# Designing a minibinder against a ferredoxin-type protein

The target is a 2Fe-2S ferredoxin-type domain-containing protein from Myxococcota.

Target sequence: MPTVTFESADGSIKKTVDAPKGGSLADLCDDHEAPIPFSCRSASCATCHIEVLEGAEALLPPEDEELDVLEAIDAAPPRFRLACCAKMKAGAATVRVRAQNDY

Starting design, an 89-residue minibinder: SKEKMIEIQIKTMKKMLKKAVEKGKISEDVANELARKFTRALKAALDDPEEYEKVIKEIEDIANKLPEEGRKRVKKLIRIIRRFVKSLQ

Co-folded model of the target and the binder:
Amino acid sequence: MPTVTFESADGSIKKTVDAPKGGSLADLCDDHEAPIPFSCRSASCATCHIEVLEGAEALLPPEDEELDVLEAIDAAPPRFRLACCAKMKAGAATVRVRAQNDY
Amino acid sequence: SKEKMIEIQIKTMKKMLKKAVEKGKISEDVANELARKFTRALKAALDDPEEYEKVIKEIEDIANKLPEEGRKRVKKLIRIIRRFVKSLQ
Repeated sequence: MPTVTFESADGSIKKTVDAPKGGSLADLCDDHEAPIPFSCRSASCATCHIEVLEGAEALLPPEDEELDVLEAIDAAPPRFRLACCAKMKAGAATVRVRAQNDY
Repeated sequence: SKEKMIEIQIKTMKKMLKKAVEKGKISEDVANELARKFTRALKAALDDPEEYEKVIKEIEDIANKLPEEGRKRVKKLIRIIRRFVKSLQ
């Protein structure tokens, strides 16, 4: 079963959810109350900045809009992503991410 | 609320400018001026699109006078801000 683990910035909260169809990390966060903060949800801020601790290859590569923000905060993929932009590949395996902001 | 999103974005832009200074892309003086102008632009974004565009053009003018590394970075920040303002609509 494909899963995603979301960790709060200090690592004190960890939420593991089933992601049988893969898909948007933002949607999974919303559906399961994961500890990742969001604001713009449009690749135009950095609130949902995450570190990918495991499974980076299971995420679709970032598009130019996401790359703009990541470079502006000096956070290179595949290690760092924006959760509002990140999507799992079909048939993805285990992914584990940690918020870089706390709110 | 859109106003709260703007407040967060102002803080985000200031952080991004600080990173640009830390990486040597722009000077602290340029970053301080840009922080004031980005703040003005973001505060105008909902209610005064003419002022918003005027201030964005002032930021573009500053960017065009910078060496290549700073110019590219500031233009990237402008793209991020324009995308953000479009998303508010």

The structures and the rankings below all come from computer prediction; nothing was measured at the bench.

## 1. Lys23 to Arg, Lys76 to Glu, Ser87 to Tyr

The first candidate combined three mutations: Lys23 to Arg on the binder's helix 1, and Lys76 to Glu and Ser87 to Tyr on its helix 4. It ranked far worse than the starting design, which remained the template. In the template, Lys23 formed a salt bridge with the target's Asp74, Lys76 formed salt bridges with the target's Asp68 and Glu71, and Ser87 lay near Ser42 and Ser44. The candidate's docked arrangement was too uncertain for its contacts to be read. A likely contributor is Glu76, which would put a negative charge where the target is already negative, but the three changes were not separated.

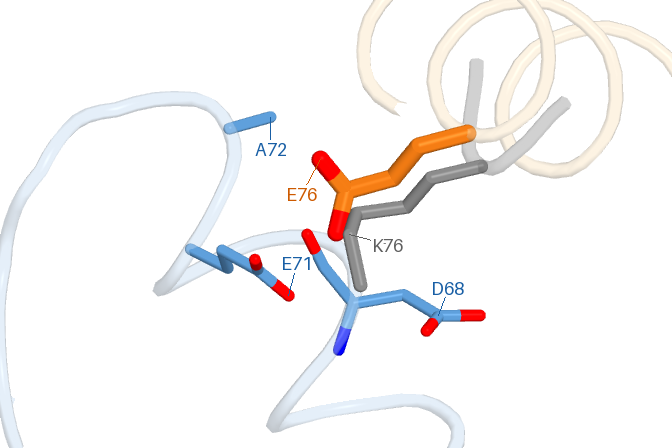
Close-up of Lys76 to Glu, with the target's Asp68, Glu71 and Ala72; the old side chain is gray, the new one orange and the target's residues blue. Dashes in these pictures mark polar contacts in a single prediction; the discussion ignores those that don't recur across predictions.

## 2. Met5 to Arg, Ile8 to Tyr

Two mutations near the start of helix 1 came next: Met5 to Arg and Ile8 to Tyr. The modelled interface deteriorated, and the template was kept. Met5 had packed against the target's Cys40, and Ile8 against its Ser39. Arg5 made only slight contact with those two loop residues, while Tyr8 turned to the target's Tyr103. Elsewhere, the binder's Lys19 gained contact with Asp74, but its Phe84 lost Cys40. One inference is that a charged side chain at position 5 was a poor replacement for an oily one beside Cys40, though Tyr8 may share the blame.

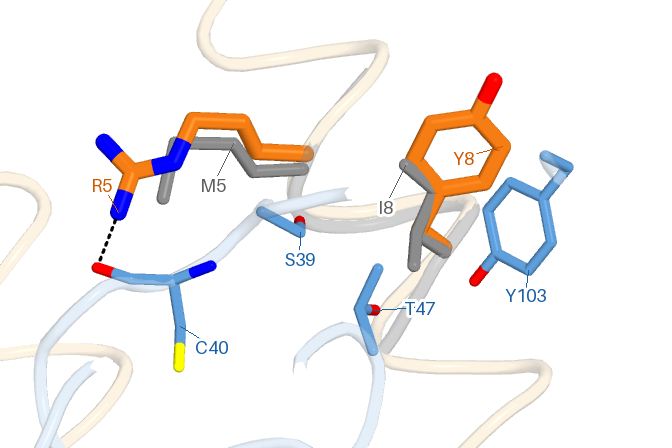
Close-up of Met5 to Arg and Ile8 to Tyr, with the target's Ser39, Cys40, Thr47 and Tyr103.

## 3. Lys15 to Arg, Ile80 to Leu

This candidate carried Lys15 to Arg on helix 1 and Ile80 to Leu on helix 4. It ranked far worse, so the template did not change. Lys15 had only grazed the target's Asn101. Ile80 was far more engaged, packing on Ser44, Asp68 and Val69. No trustworthy docked arrangement emerged for the candidate, so there are no new contacts to compare. Both mutations were conservative in character, since Arg keeps the charge of Lys and Leu keeps the oiliness of Ile. If position 80 was responsible, the shape of the side chain may matter there as well as its polarity.

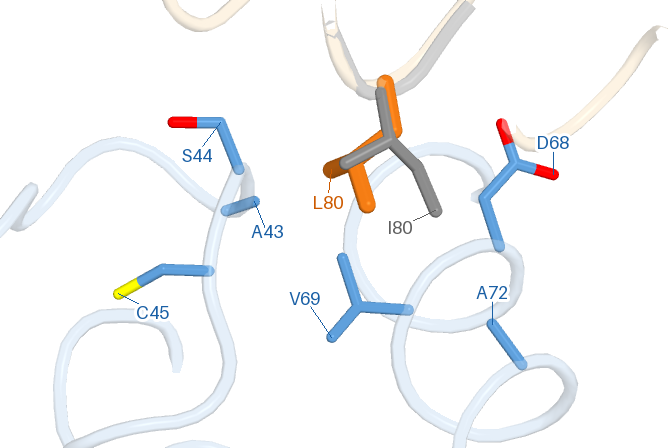
Close-up of Ile80 to Leu, with the variant laid onto the earlier design's pose and the target's Ala43, Ser44, Cys45, Asp68, Val69 and Ala72 drawn.

## 4. Lys23 to Ile, Ile80 to Gln

Here Lys23 became Ile and Ile80 became Gln. The modelled interface deteriorated severely, and the candidate was set aside. The template's Lys23 paired with the target's Asp74, and its Ile80 sat against Ser44, Asp68 and Val69. Again the prediction gave no dependable placement of the binder. The two mutations swapped characters: an oily group went beside an acid, and a polar group went beside Val69. Either mismatch could plausibly have hurt, and the trial cannot tell them apart.

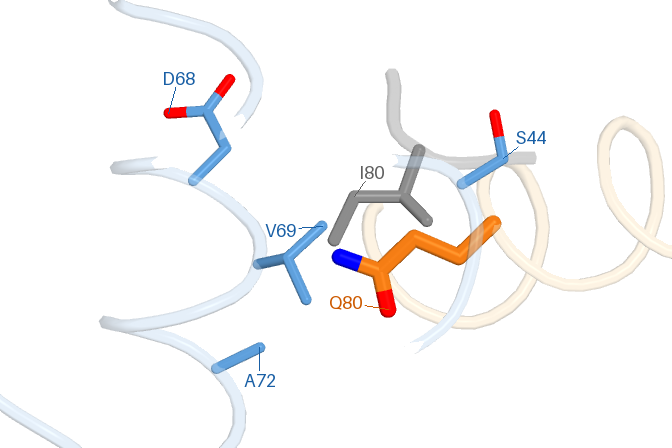
Close-up of Ile80 to Gln, with the target's Ser44, Asp68, Val69 and Ala72.

## 5. Lys19 to Ala, Lys23 to Arg, Lys76 to Arg

Three lysines were replaced together: Lys19 to Ala, Lys23 to Arg and Lys76 to Arg. The candidate ranked better than the starting design and became the new template. Ala19 gave up the packing of Lys19 on the target's Ile73. Arg23 still lay against Asp74, though without the salt bridge. Arg76 kept both salt bridges, to Asp68 and Glu71, and added contact with Ala72. The binder's unchanged Arg73 also gained a salt bridge with Asp74 and a hydrogen bond to the backbone of Ala72. The extra contacts of Arg76 and Arg73 may account for the gain, since positive charge suits this acidic helix and the loop after it, but no single mutation can be credited.

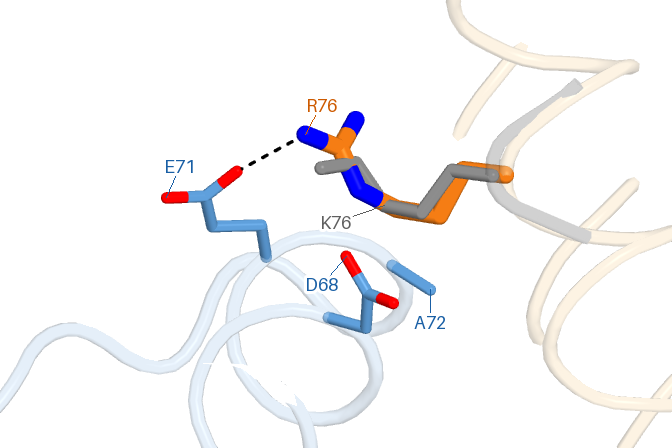
Close-up of Lys76 to Arg, with the target's Asp68, Glu71 and Ala72.

## 6. Lys15 to Met, Arg73 to His

The next candidate paired Lys15 to Met on helix 1 with Arg73 to His on helix 4. It ranked better, and both mutations entered the template. Met15 packed on the target's Ile73, an oily match that Lys15 had not made. His73 lost Arg73's salt bridge with Asp74 and its hydrogen bond, keeping only light contact with Ala72. Meanwhile, the binder's Arg23 gained salt bridges with Glu71 and Asp74, and Arg76 lost its own with Glu71. The new oily contact and the regrouped charges may both have helped; their shares are unknown.

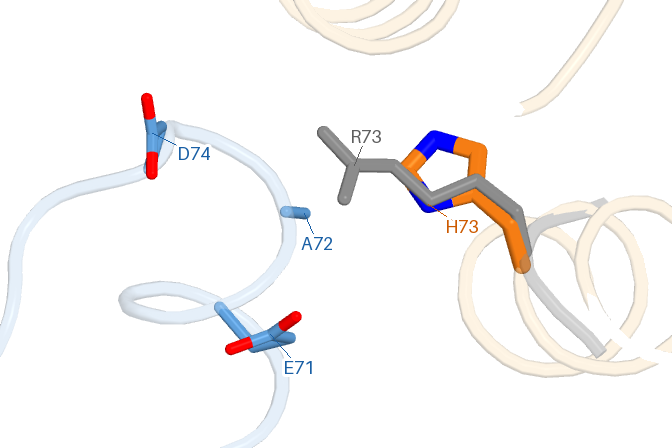
Close-up of Arg73 to His, with the target's Glu71, Ala72 and Asp74.

## 7. Arg23 to Gln, Arg79 to Gln

Two arginines, 23 on helix 1 and 79 on helix 4, were both changed to Gln. The candidate ranked far worse, and the template stood. Gln23 kept a hydrogen bond to the target's Asp74 but lost the salt bridges with Asp74 and Glu71. Gln79 merely grazed Asp68, where Arg79 had formed a salt bridge. Contacts from Met15 to Ile73 and from Ile80 to Asp68 disappeared too. The simplest inference is that removing two positive charges beside an acidic surface was costly, without showing which one mattered more.

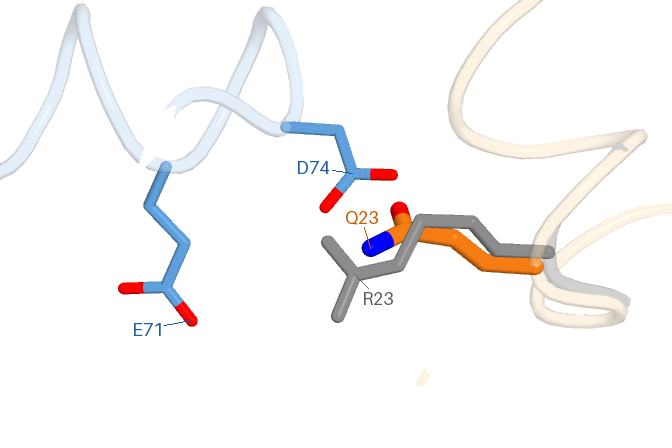
Close-up of Arg23 to Gln, with the target's Glu71 and Asp74.

## 8. Glu22 to Arg, Val55 to Thr

This candidate changed Glu22 to Arg on helix 1 and Val55 to Thr on helix 3. It ranked about level with the template, which was retained. Neither position had a steady contact with the target before or after. The one recorded difference was elsewhere: the binder's Thr12 no longer packed on Cys45. Since both mutations lay away from the interface, a small effect is unsurprising.

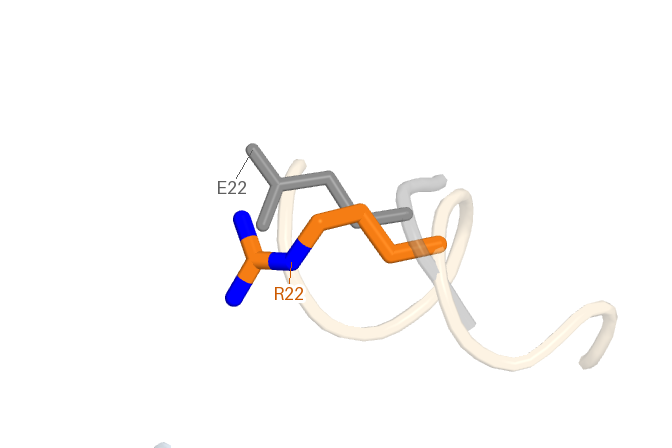
Close-up of Glu22 to Arg, with no target residue close enough to be drawn.

## 9. Arg23 to Lys, Ile80 to Tyr, Phe84 to Leu

Three mutations were combined: Arg23 to Lys, Ile80 to Tyr and Phe84 to Leu. The modelled interface deteriorated greatly, leaving the template in place. Arg23 had paired with the target's Glu71 and Asp74, Ile80 had packed on Ser44, Asp68 and Val69, and Phe84 had packed on Cys40. The candidate's binding arrangement could not be predicted with confidence. Lys had already occupied position 23 in the starting design, so suspicion falls more on the helix 4 changes, where a bulkier ring replaced Ile80 and a smaller, non-aromatic group replaced Phe84.

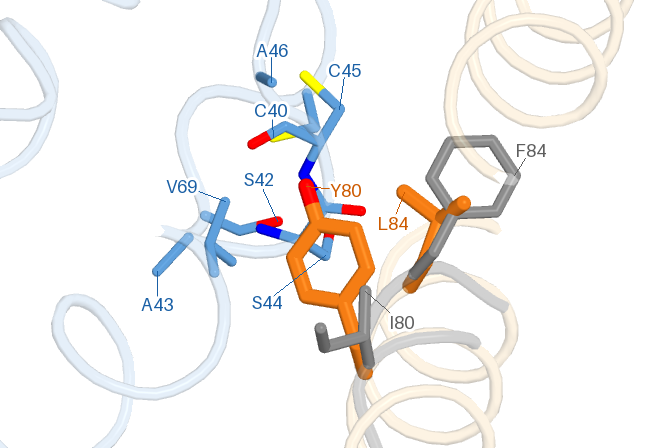
Close-up of Ile80 to Tyr and Phe84 to Leu, with the variant laid onto the earlier design's pose and the target's Cys40, Ser42, Ala43, Ser44, Cys45, Ala46 and Val69 drawn.

## 10. Ile8 to Leu, Ile80 to Asn

Ile8 was changed to Leu and Ile80 to Asn. This candidate ranked far worse and was not carried forward. In the template, Ile8 only brushed the target's Ser39 and Thr47, whereas Ile80 packed on Ser44, Asp68 and Val69. The model found no reliable docked position for the new version. Asn is polar and smaller than Ile, so a poorer fit against Val69 is a reasonable inference, although the change at position 8 was not tested separately.

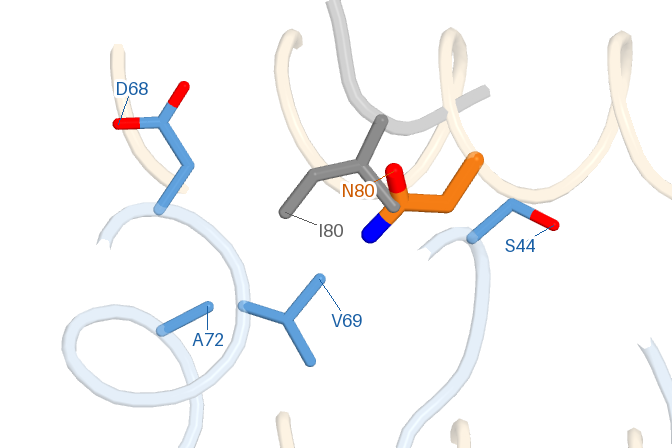
Close-up of Ile80 to Asn, with the target's Ser44, Asp68, Val69 and Ala72.

## 11. Arg23 to Phe, Leu77 to Ile

The mutations here were Arg23 to Phe on helix 1 and Leu77 to Ile on helix 4. The candidate ranked worse, and the template was unchanged. Phe23 still packed on the target's Asp74 but could form no salt bridge with it or with Glu71. Ile77 lost the light touch that Leu77 had on Ala72. An oily ring beside two acids is probably a poor exchange for a positive charge, though Ile77 may have contributed.

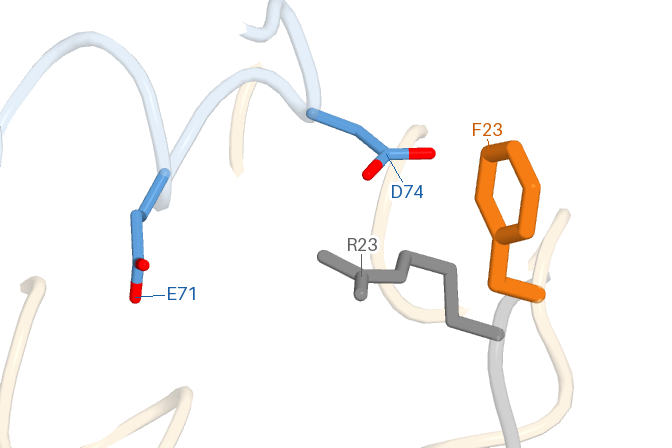
Close-up of Arg23 to Phe, with the target's Glu71 and Asp74.

## 12. Lys11 to Met, Ile81 to Val

This pair was Lys11 to Met on helix 1 and Ile81 to Val on helix 4. The modelled interface improved, and the candidate became the template. Lys11 had no steady contact with the target, but Met11 packed on Tyr103. Position 81 had no steady contact in either version. The likeliest explanation is the new contact between oily Met11 and the aromatic ring, although an indirect effect of Val81 cannot be excluded.

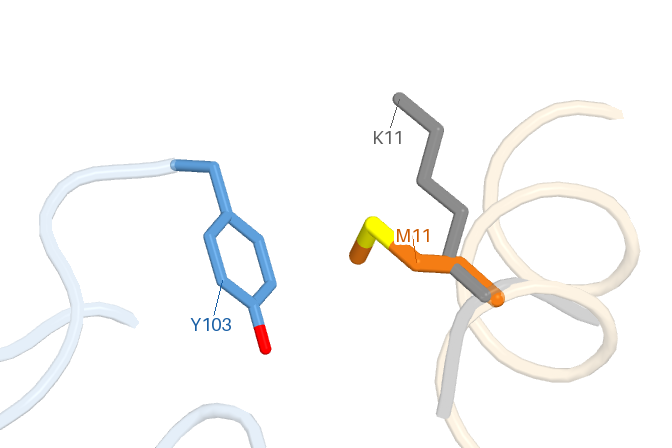
Close-up of Lys11 to Met, with the target's Tyr103.

## 13. Met5 to Phe, Ala19 to Lys, Arg83 to Tyr

Met5 became Phe, Ala19 returned to the Lys of the starting design, and Arg83 on helix 4 became Tyr. The result ranked far worse, so none of these mutations was kept. Met5 had packed on the target's Cys40, and Ala19 had lightly met Ala72. Arg83 had done much more: a salt bridge with Asp68, a hydrogen bond to the backbone of Ala43, and packing on Ala43, Ser44 and Glu65. The candidate's pose was too doubtful to interpret. Tyr cannot supply Arg's positive charge, which makes position 83 a plausible source of the loss, but not a proven one.

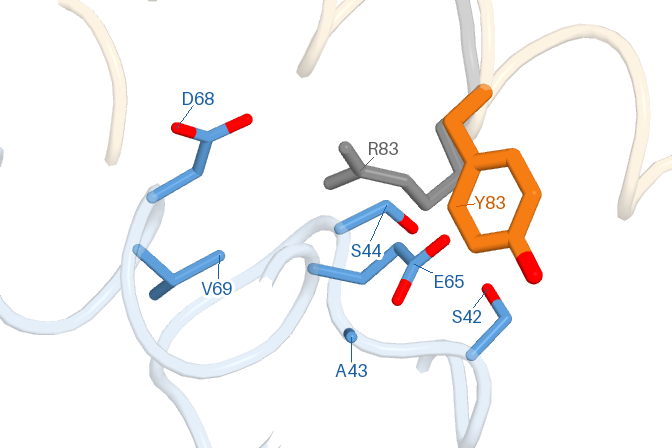
Close-up of Arg83 to Tyr, with the variant laid onto the earlier design's pose and the target's Ser42, Ala43, Ser44, Glu65, Asp68 and Val69 drawn.

## 14. Arg79 to Gln, Phe84 to Leu

Two helix 4 mutations, Arg79 to Gln and Phe84 to Leu, were tried together. The candidate ranked far worse, and the template was kept. Gln79 lost the salt bridge with the target's Asp68. Leu84 packed on Ser44 rather than Cys40. Several helix 1 contacts also vanished: Gln9 with Cys45, Met11 with Tyr103, and the salt bridge from Arg23 to Glu71. Lost charge at 79 and a lost aromatic ring at 84 are both reasonable suspects.

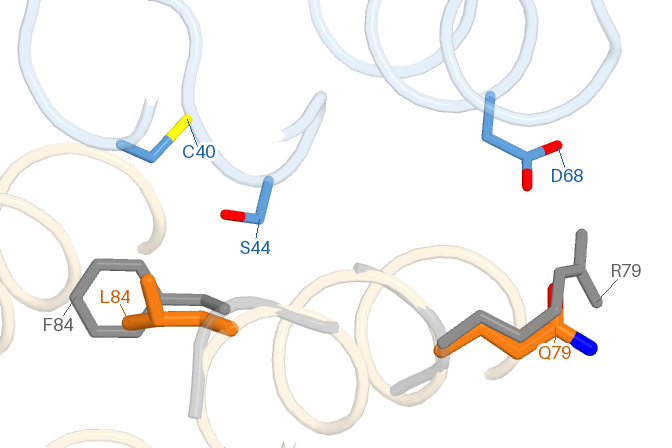
Close-up of Arg79 to Gln and Phe84 to Leu, with the target's Cys40, Ser44 and Asp68.

## 15. Arg23 to Asn, Ser87 to His

This candidate joined Arg23 to Asn with Ser87 to His. It ranked about the same as the template, which was not replaced. Arg23's salt bridges with the target's Glu71 and Asp74 were gone, as was its hydrogen bond to the backbone of Glu71; Asn23 made only faint contact with Asp74. At position 87, a hydrogen bond from Ser to Ser42 gave way to packing by His on the same residue. The contacts alone do not explain why so large a loss at position 23 cost so little. His87 may have compensated in part.

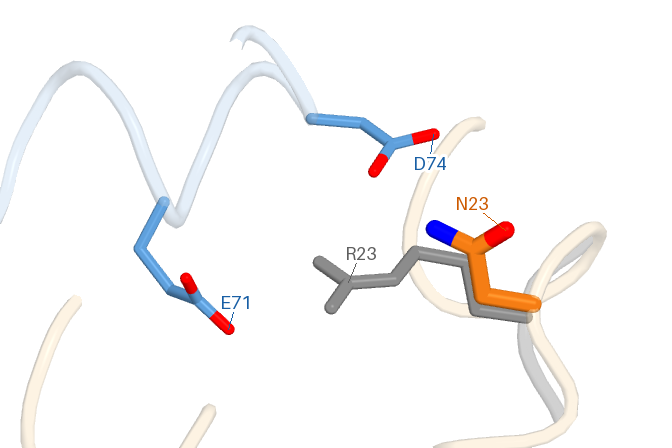
Close-up of Arg23 to Asn, with the target's Glu71 and Asp74.

## 16. Ala20 to Gly, Lys72 to Arg

Ala20 on helix 1 was changed to Gly, and Lys72 on helix 4 to Arg. The candidate ranked better and became the template. Neither residue touched the target steadily before or after. Nearby, the binder's Ala19 gained packing on Ile73 and His73 on Ala72, while Gln9 lost Cys45 and Arg23 lost its salt bridge and hydrogen bond to Glu71. These mixed shifts do not clearly explain the improvement, and any effect of the two mutations must have been indirect.

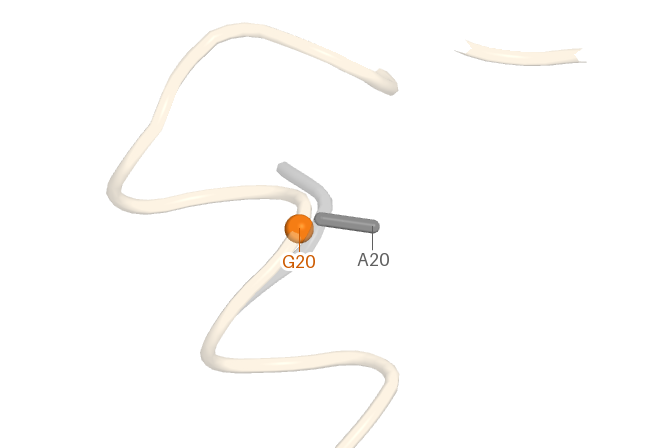
Close-up of Ala20 to Gly, with no target residue close enough to be drawn.

## 17. Lys25 to Leu, Arg76 to Glu, Leu77 to Tyr

The mutations were Lys25 to Leu in the loop after helix 1, and Arg76 to Glu and Leu77 to Tyr on helix 4. The modelled interface deteriorated severely, and the template survived. Leu25 lost a salt bridge with the target's Glu71, and Tyr77 lost a light contact with Ala72. Glu76 stayed close to Asp68 and Glu71, now with the same charge as both. New contacts from Thr12, Met15 and Arg83 did not rescue the ranking. Repulsion around Glu76 is a likely cause, with the loss at Lys25 a possible second.

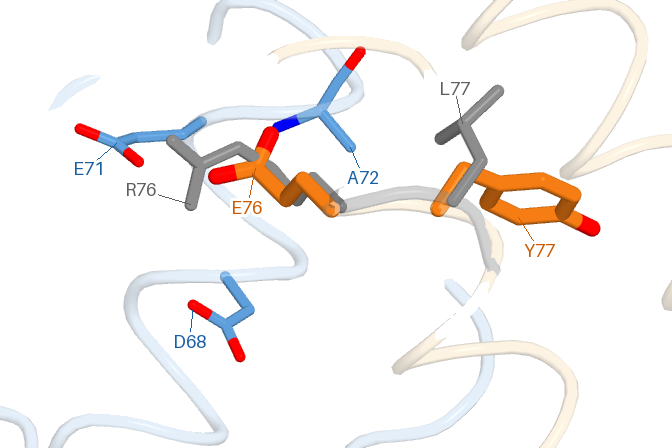
Close-up of Arg76 to Glu and Leu77 to Tyr, with the target's Asp68, Glu71 and Ala72.

## The final design

The best candidate was the one formed by Ala20 to Gly and Lys72 to Arg, on top of the earlier accepted mutations. It ranked far better than the starting design.

Final design: SKEKMIEIQIMTMKMMLKAGVERGKISEDVANELARKFTRALKAALDDPEEYEKVIKEIEDIANKLPEEGRRHVKRLIRIVRRFVKSLQ

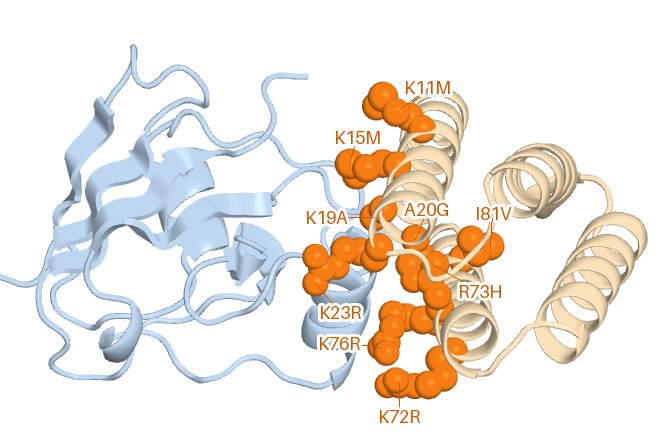
The whole final complex, with the target in pale blue, the binder in pale orange and the side chains that differ from the start shown as orange spheres.

## What this target wants from a binder

The predictions favor a two-helix interface, with positive charge facing the target's acidic helix and oily side chains facing its loops.

On helix 4, position 76 should be positive: Arg appeared in an improved candidate, while both candidates with Glu ranked far worse. Arg79 and Arg83 are best kept to pair with Asp68; every candidate that replaced either ranked far worse, always with other changes present. Ile80 looks the least replaceable, since Leu, Gln, Tyr and Asn all coincided with large losses, though never alone. Phe84 also seems worth keeping, with the same caveat.

On helix 1, the predictions favor Met at 5 and Ile at 8 near Cys40 and Ser39, and Met at 11 against Tyr103. Met15 and the small Ala19 both arrived in improved candidates, but their own contributions are unresolved. Position 23 is more forgiving: Arg or Lys suits the nearby acids and Asn was tolerated in one pairing, but oily Ile and Phe accompanied losses.

Above all, the predictions advise against negative charge near Asp68 and Glu71, and against disturbing Ile80. Positions away from the interface can still matter, as the last accepted pair suggests, but the contacts give no rule for choosing them.